# Antibody Fv variants against the thioesterase THEM4

The target is acyl-coenzyme A thioesterase THEM4 from Synergistales.

Target sequence (residues cited without a prefix): MSLVKLQGTPSCLVCGNENNNPRSLGLNIFWDNESRCTSISFIPDESWCGYEGIVHGGLLAAIIDDAMAWSIKASDDDIYVTGKLTISFRRAVRSGEKYVAQGFLERKEGRRAYTSAVIKDEEGNTCVEGEAVFIRAK

Starting Fv (heavy chain H: and light chain L:, each numbered sequentially): VH: QVQLVQSGAEVKKPGASVKVSCKAFGYTFTLYAIHWVRQAPGQGLEWVGWISGKSGRTNYAQKFQGRVTMTRDTSISTAYMELSRLRSDDTAVYYCARNKRGQAALEIWGQGTMVTVSS VL: DIQMTQSPSSVSASVGDRVTIACRASESVSFDVNWYQQRPGKAPQLLIYAMVALDSGVPSRFSGSGSGTDFTLTINSLQPEDFATYYCQQDFKTPLTFGGGTKLEIK

Structure prediction before any mutation:
Amino acid sequence: MSLVKLQGTPSCLVCGNENNNPRSLGLNIFWDNESRCTSISFIPDESWCGYEGIVHGGLLAAIIDDAMAWSIKASDDDIYVTGKLTISFRRAVRSGEKYVAQGFLERKEGRRAYTSAVIKDEEGNTCVEGEAVFIRAK
Amino acid sequence: QVQLVQSGAEVKKPGASVKVSCKAFGYTFTLYAIHWVRQAPGQGLEWVGWISGKSGRTNYAQKFQGRVTMTRDTSISTAYMELSRLRSDDTAVYYCARNKRGQAALEIWGQGTMVTVSS
Amino acid sequence: DIQMTQSPSSVSASVGDRVTIACRASESVSFDVNWYQQRPGKAPQLLIYAMVALDSGVPSRFSGSGSGTDFTLTINSLQPEDFATYYCQQDFKTPLTFGGGTKLEIK
């Protein structure tokens, strides 16, 4: 029971389903109790690309934003929204290759949740790094 | 109506080569990879490799490196696998399969192509 | 390469039974395990991907669970069409590797 599938948000661009959002990537998000992080495995297709064969950086931002948001939601039912997102692109993410996005809740301070994320290739190399501050909505 | 249709059975002698085709229908070929998986009679499944529909990039299991060549022709939505220097233990059904959108899981499978290598 | 060790190699069961099939990875594969059903003379068919997700059209009597190295396929209330061979497969990294298979036979 160390891995738990998170329900996802039906209309979400990242973790939605085809019936509620035909543009959704339809990705499955898991919570890993041992690593204390969210995890999303994916293989981009050509429709994810900006330049031929290279995944659009904005889509990678959406994926890690979702992973980080769910890292909060795994232990906190309140709604959080992205306040600030900072992303570094280290290696190109390519269509047809397998990647894993991981989101981590680092700490919470009042209405703020501080998170981090990575995307790694199947050799374990870091392709994308991110951090974000989420704000509890009222 | 998504499907993969493979070429017919082949009988080969040791040392020969075989080229199996896999034609895709009902989806945009260049958005996916085609994987090749084989199954010897009475045995389990063995992954051979994959080829990207768009770029033609390949990834082969080390066991087949140097003997397998995967190609594709995007104009006819067809992938090919060629296995050279055949041995009797290459006798198997060879399947092509397409990944599930956004996943590595093999969702759509061809009917299989029996390749028999005998002297 | 990541080895996937599947057990049992065969099982006999009756319609209506509950069956579990185990699969163990030689190192952690996270949740990147798929399950396939293969009926005699047919190509494999995807049942479960990402450890727990049912592929489209797969009956809810099939379920998957696991913990990084230890994975289980469960079939509740077996039906006549479920008598087949089942394979686990990791897609955590290449080369993709399959378990040895579990043949489910009617008793």

All structures and binding changes described here are computed predictions, not experimental observations.

## Design 1: L:A53I

L:A53, in CDR-L2, only grazes target K5 and N28. Isoleucine gives a predicted gain and is carried forward. It packs against both residues, probably filling space that alanine leaves open, although L:F31 loses its contact with target L3.

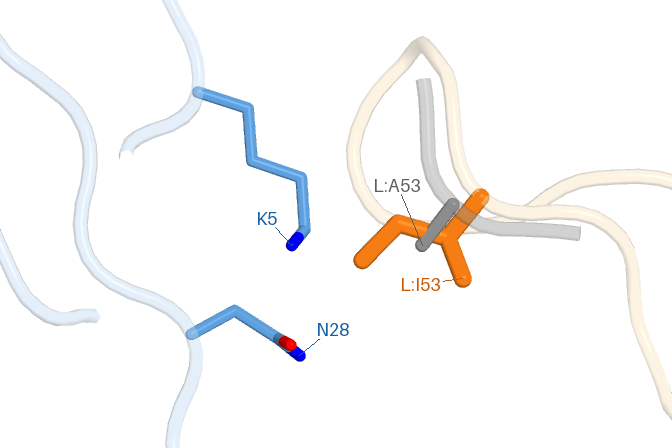
L:A53I beside K5 and N28, with the old side chain gray, the new one orange and target residues blue. These views use one predicted model apiece and draw its polar contacts as dashes; only those that persist from model to model count as bonds in the text.

## Design 2: H:R57H and L:V52Y

H:R57, in CDR-H2, forms a salt bridge with E97 and hydrogen-bonds to the S95 backbone, close to the like-charged R94. L:V52 rests against K5 and F30. The pair ranks far worse than design 1 and yields no reliable pose. Tyrosine may be too bulky, or histidine too short to reach E97; neither effect is isolated.

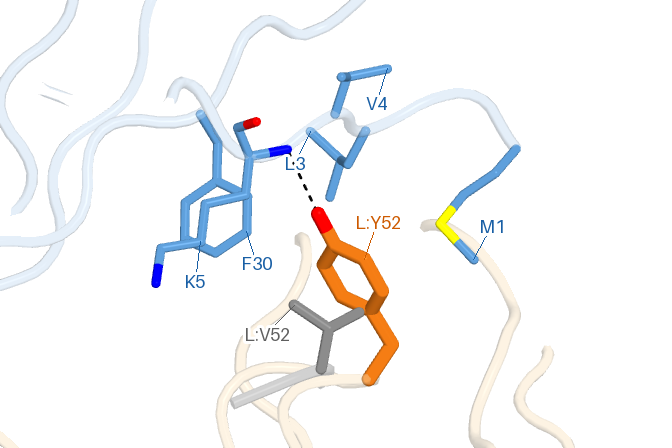
L:V52Y with target L3, K5 and F30.

## Design 3: L:S30G

L:S30, in CDR-L1, lightly touches target L3. Glycine is predicted to impair binding and is dropped. The light touch remains and L:F31 regains its packing on target L3, so contacts do not explain the loss. Extra loop flexibility might.

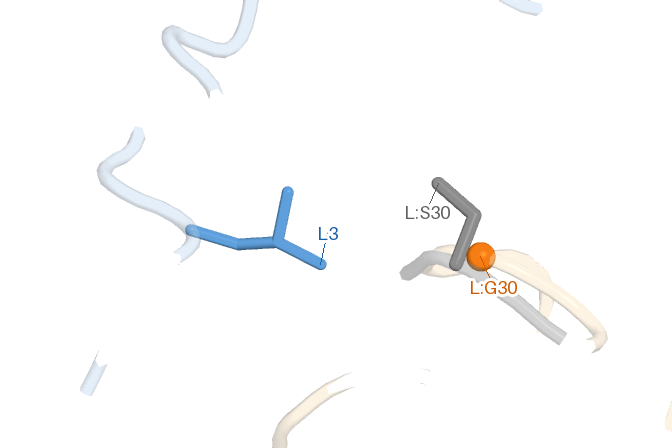
L:S30G beside target L3.

## Design 4: L:D91P

L:D91, in CDR-L3, holds K98 through a backbone hydrogen bond and a salt bridge. Proline brings a large predicted loss relative to design 1. The Fv cannot be placed with confidence, perhaps because proline's ring distorts the backbone that meets K98.

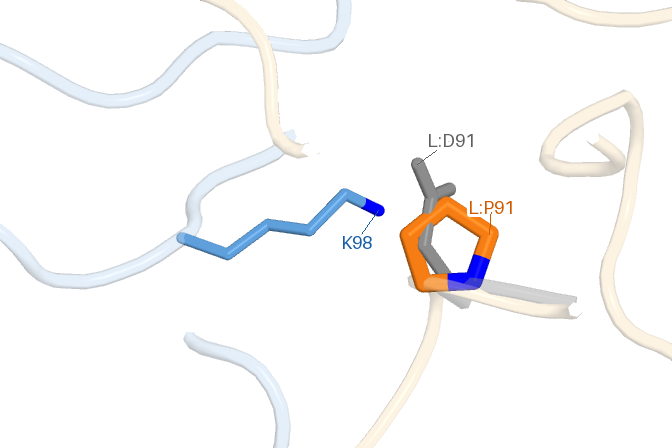
L:D91P beside target K98.

## Design 5: H:R101N and H:G102L

In CDR-H3, H:R101 forms a salt bridge with D45, and H:G102 bonds backbone to backbone with I43. This variant ranks far below design 1, and its binding mode is uncertain. Asparagine lacks the charge and leucine may obstruct the close backbone approach, so either could be responsible.

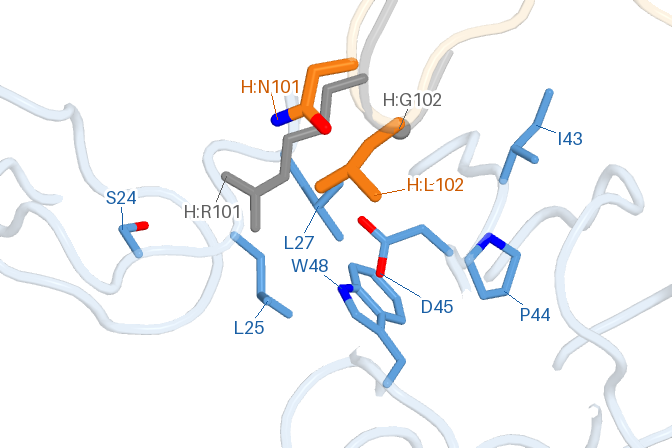
H:R101N and H:G102L with target I43, P44, D45 and W48.

## Design 6: L:D32Q

L:D32, in CDR-L1, hydrogen-bonds to S41 and forms a salt bridge with K98. Glutamine is predicted to impair binding severely, leaving design 1 the best design so far. No dependable pose emerges, but a longer, neutral side chain probably cannot serve both partners as the short acid does.

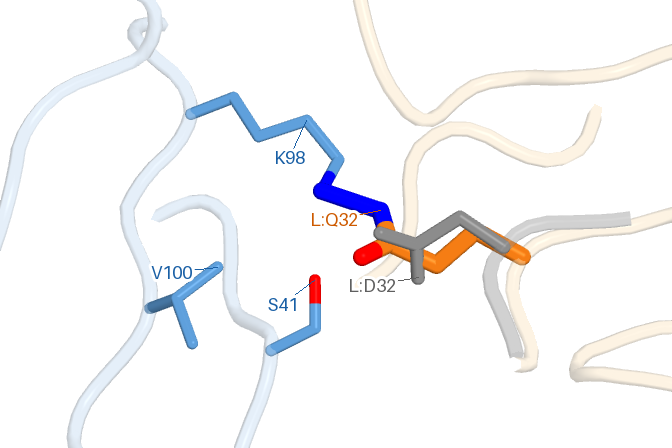
L:D32Q with target S41, K98 and V100.

## Design 7: H:S52Y, L:Y49N and L:T94V

H:S52, in CDR-H2, brushes E46, and framework residue L:Y49 brushes N28. L:T94, in CDR-L3, packs against E122 and hydrogen-bonds to it. Together the replacements bring a large predicted loss and are discarded. With no trustworthy pose, the cause is unresolved; the missing threonine hydroxyl and crowding by the new tyrosine are candidates.

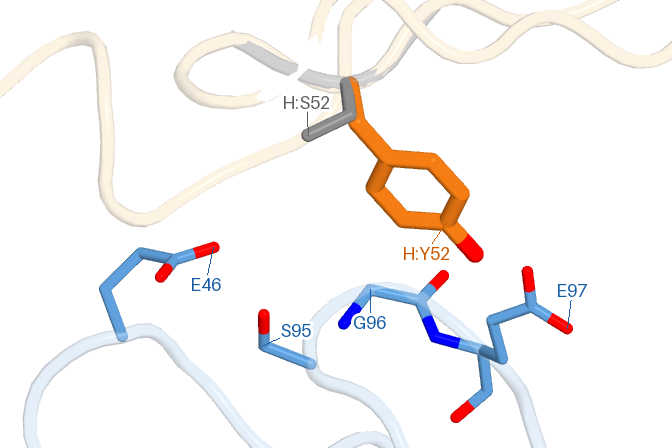
H:S52Y, laid onto the earlier design's pose, with target E46, S95, G96 and E97.

## Design 8: H:S52L and L:F31H

H:S52 makes only marginal contact with E46, while L:F31, in CDR-L1, lies across F30, S39 and S41. The pair ranks far better than design 1 and becomes the best design so far. H:L52 packs against G96, L:H31 keeps F30 and S39, and L:M51 reaches target L3. Leucine covering the exposed glycine is a plausible cause, though the two replacements are not tested separately.

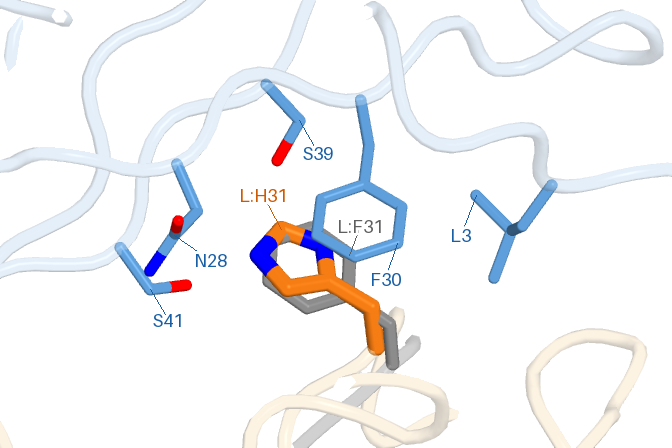
L:F31H with target F30, S39 and S41.

## Design 9: H:Q103F and L:I53W

H:Q103, in CDR-H3, skims N28 and I43, and L:I53 sits against K5 and N28. The result is a large predicted loss, so design 8 stays. H:F103 packs against N28 and L:W53 keeps both partners, but L:A50 leaves F30 and H:R57 nears the positive R94. The added bulk may shift the whole Fv.

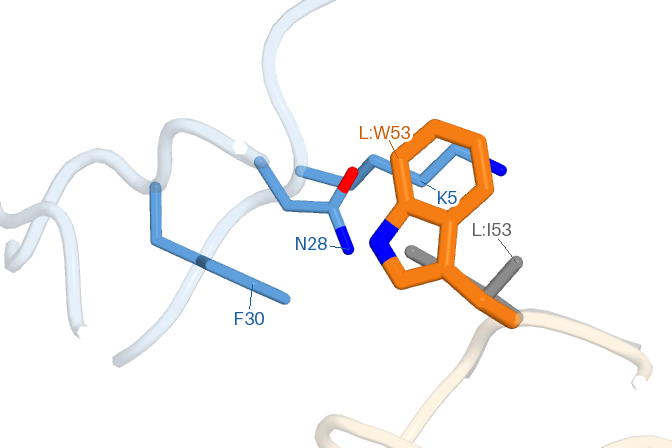
L:I53W with target K5, N28 and F30.

## Design 10: H:R57L and L:S30G

H:R57 bonds to the S95 backbone and pairs with E97, while L:S30 grazes target L3 and S39. The variant ranks worse than design 8. Leucine loses both polar interactions and hardly reaches E97, and L:G30 only brushes target L3. Since L:S30G alone ranks worse in design 3, the arginine's share is unclear.

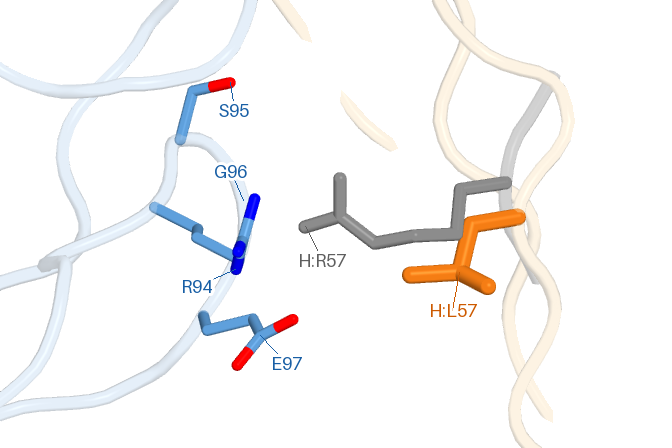
H:R57L with target R94, S95, G96 and E97.

## Design 11: H:E107D, L:H31Y and L:D91W

H:E107, in CDR-H3, has no stable target contact. L:H31 rests on F30 and S39, and L:D91 has its salt bridge and backbone bond to K98. The combination is predicted to improve binding over design 8, and all three replacements are kept.

L:Y31 adds packing on S41 and hydrogen bonds to the N28 and S41 backbones. L:W91 keeps the backbone bond and trades the salt bridge for packing against S41, F42, I43 and K98. H:D107 remains uninvolved. CDR-H2 gains contacts with G96 and E46, while L:A50 leaves F30 and L:M51 leaves target L3. Broader aromatic coverage probably helps, but no single replacement can be credited.

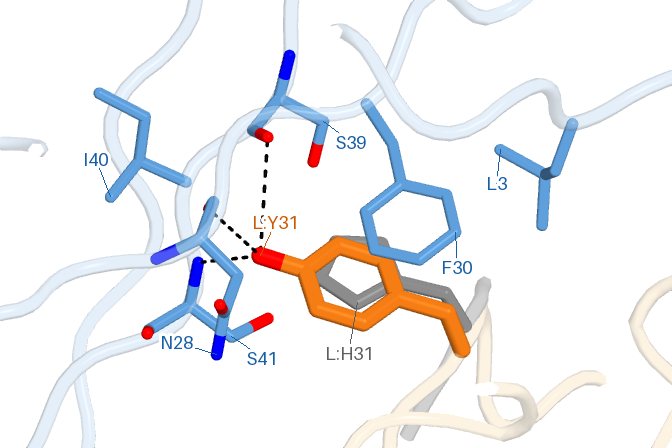
L:H31Y with target N28, F30, S39 and S41.

## Design 12: H:K54S and L:M51A

H:K54, in CDR-H2, packs against E46 and makes a backbone hydrogen bond to it. L:M51, in CDR-L2, leans on F30. Shortening both gives a predicted loss against design 11. H:S54 keeps the packing without the bond, and L:A51 has no lasting contact. New contacts from L:A50 to F30 and from L:S67 to target L3 apparently do not compensate.

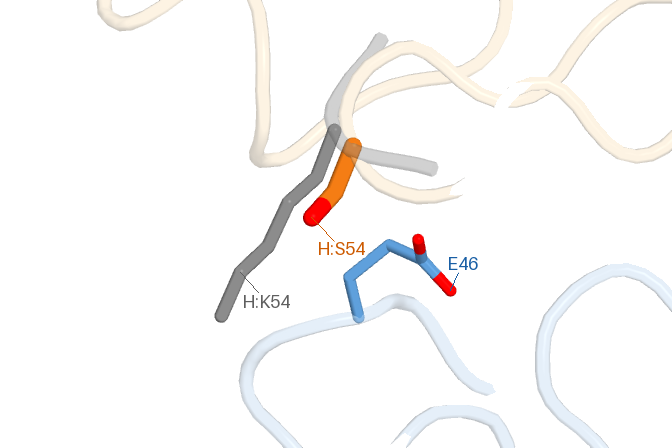
H:K54S beside target E46.

## Design 13: H:G53L and L:Y31H

H:G53, in CDR-H2, just reaches E46. L:Y31 covers F30, S39 and S41 and bonds to the N28 and S41 backbones. Predicted binding is essentially unchanged, and design 11 is retained. H:L53 still only grazes E46, L:H31 packs against F30 and S41 and hydrogen-bonds to S39, and L:A50 regains F30. Either polar ring seems to suit L:31, unless the replacements offset each other.

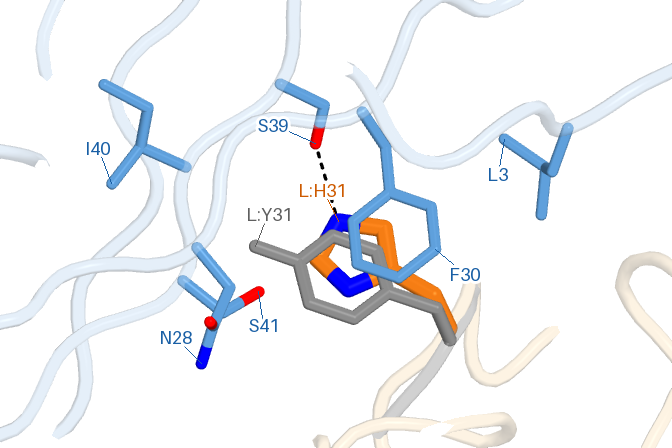
L:Y31H with target N28, F30, S39 and S41.

## Design 14: H:R101K, L:Y31I and L:D32Y

H:R101 pairs with D45 and hydrogen-bonds to S47. L:Y31 engages N28, F30, S39 and S41, and L:D32 links S41 and K98. The variant ranks far worse than design 11. H:K101 scarcely reaches D45, L:I31 packs against target L3 and F30, and L:Y32 packs against S41, K98 and V100. CDR-H3 gains contacts elsewhere, while L:M51, L:V52 and L:W91 lose some. The lost salt bridges and hydrogen bonds probably outweigh the new contacts, consistent with design 6.

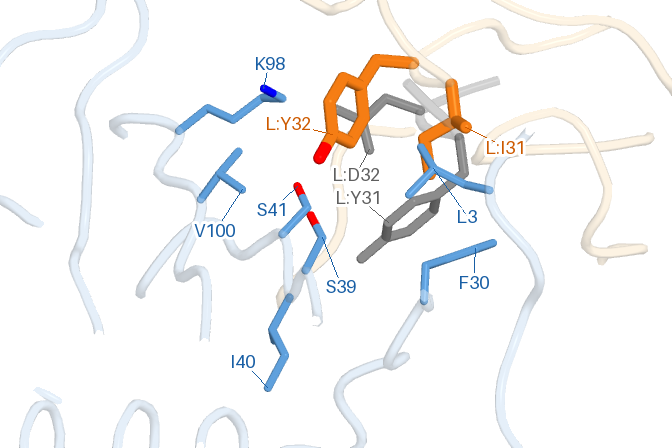
L:Y31I and L:D32Y with target L3, F30, S41, K98 and V100.

## What the predictions favor

Design 11 is the best overall and ranks far better than the start. It carries H:S52L, H:E107D, L:F31Y, L:A53I and L:D91W, and its interface is modelled with confidence.

Final sequence: VH: QVQLVQSGAEVKKPGASVKVSCKAFGYTFTLYAIHWVRQAPGQGLEWVGWILGKSGRTNYAQKFQGRVTMTRDTSISTAYMELSRLRSDDTAVYYCARNKRGQAALDIWGQGTMVTVSS VL: DIQMTQSPSSVSASVGDRVTIACRASESVSYDVNWYQQRPGKAPQLLIYAMVILDSGVPSRFSGSGSGTDFTLTINSLQPEDFATYYCQQWFKTPLTFGGGTKLEIK

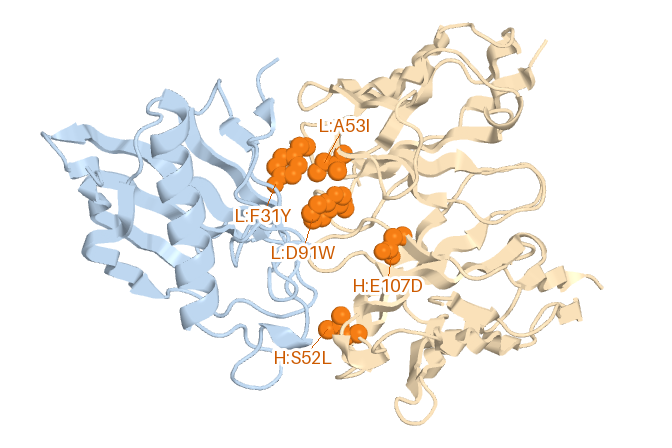
The final complex, with the target pale blue, the Fv pale orange and side chains that differ from the start as orange spheres.

On the light chain, the predictions favor tyrosine or histidine at L:31 over the strands bearing F30, S39 and S41, and aspartate at L:32 between S41 and K98. L:91 accommodates tryptophan against F42 and I43 with its backbone bond to K98 intact. Modest aliphatic side chains at L:52 and L:53 suit the surface around K5, and threonine at L:94 bonds to E122.

On the heavy chain, the favored pattern is leucine at H:52 over G96, lysine at H:54 against E46, arginine at H:101 for D45 and S47, and glycine at H:102 beside I43. These preferences rest on combined replacements, so each is tentative.

Single replacements argue against glycine at L:30, glutamine at L:32 and proline at L:91. Less directly, the predictions disfavor large aromatics at L:52, L:53, H:52 and H:103, and giving up the arginines at H:57 and H:101.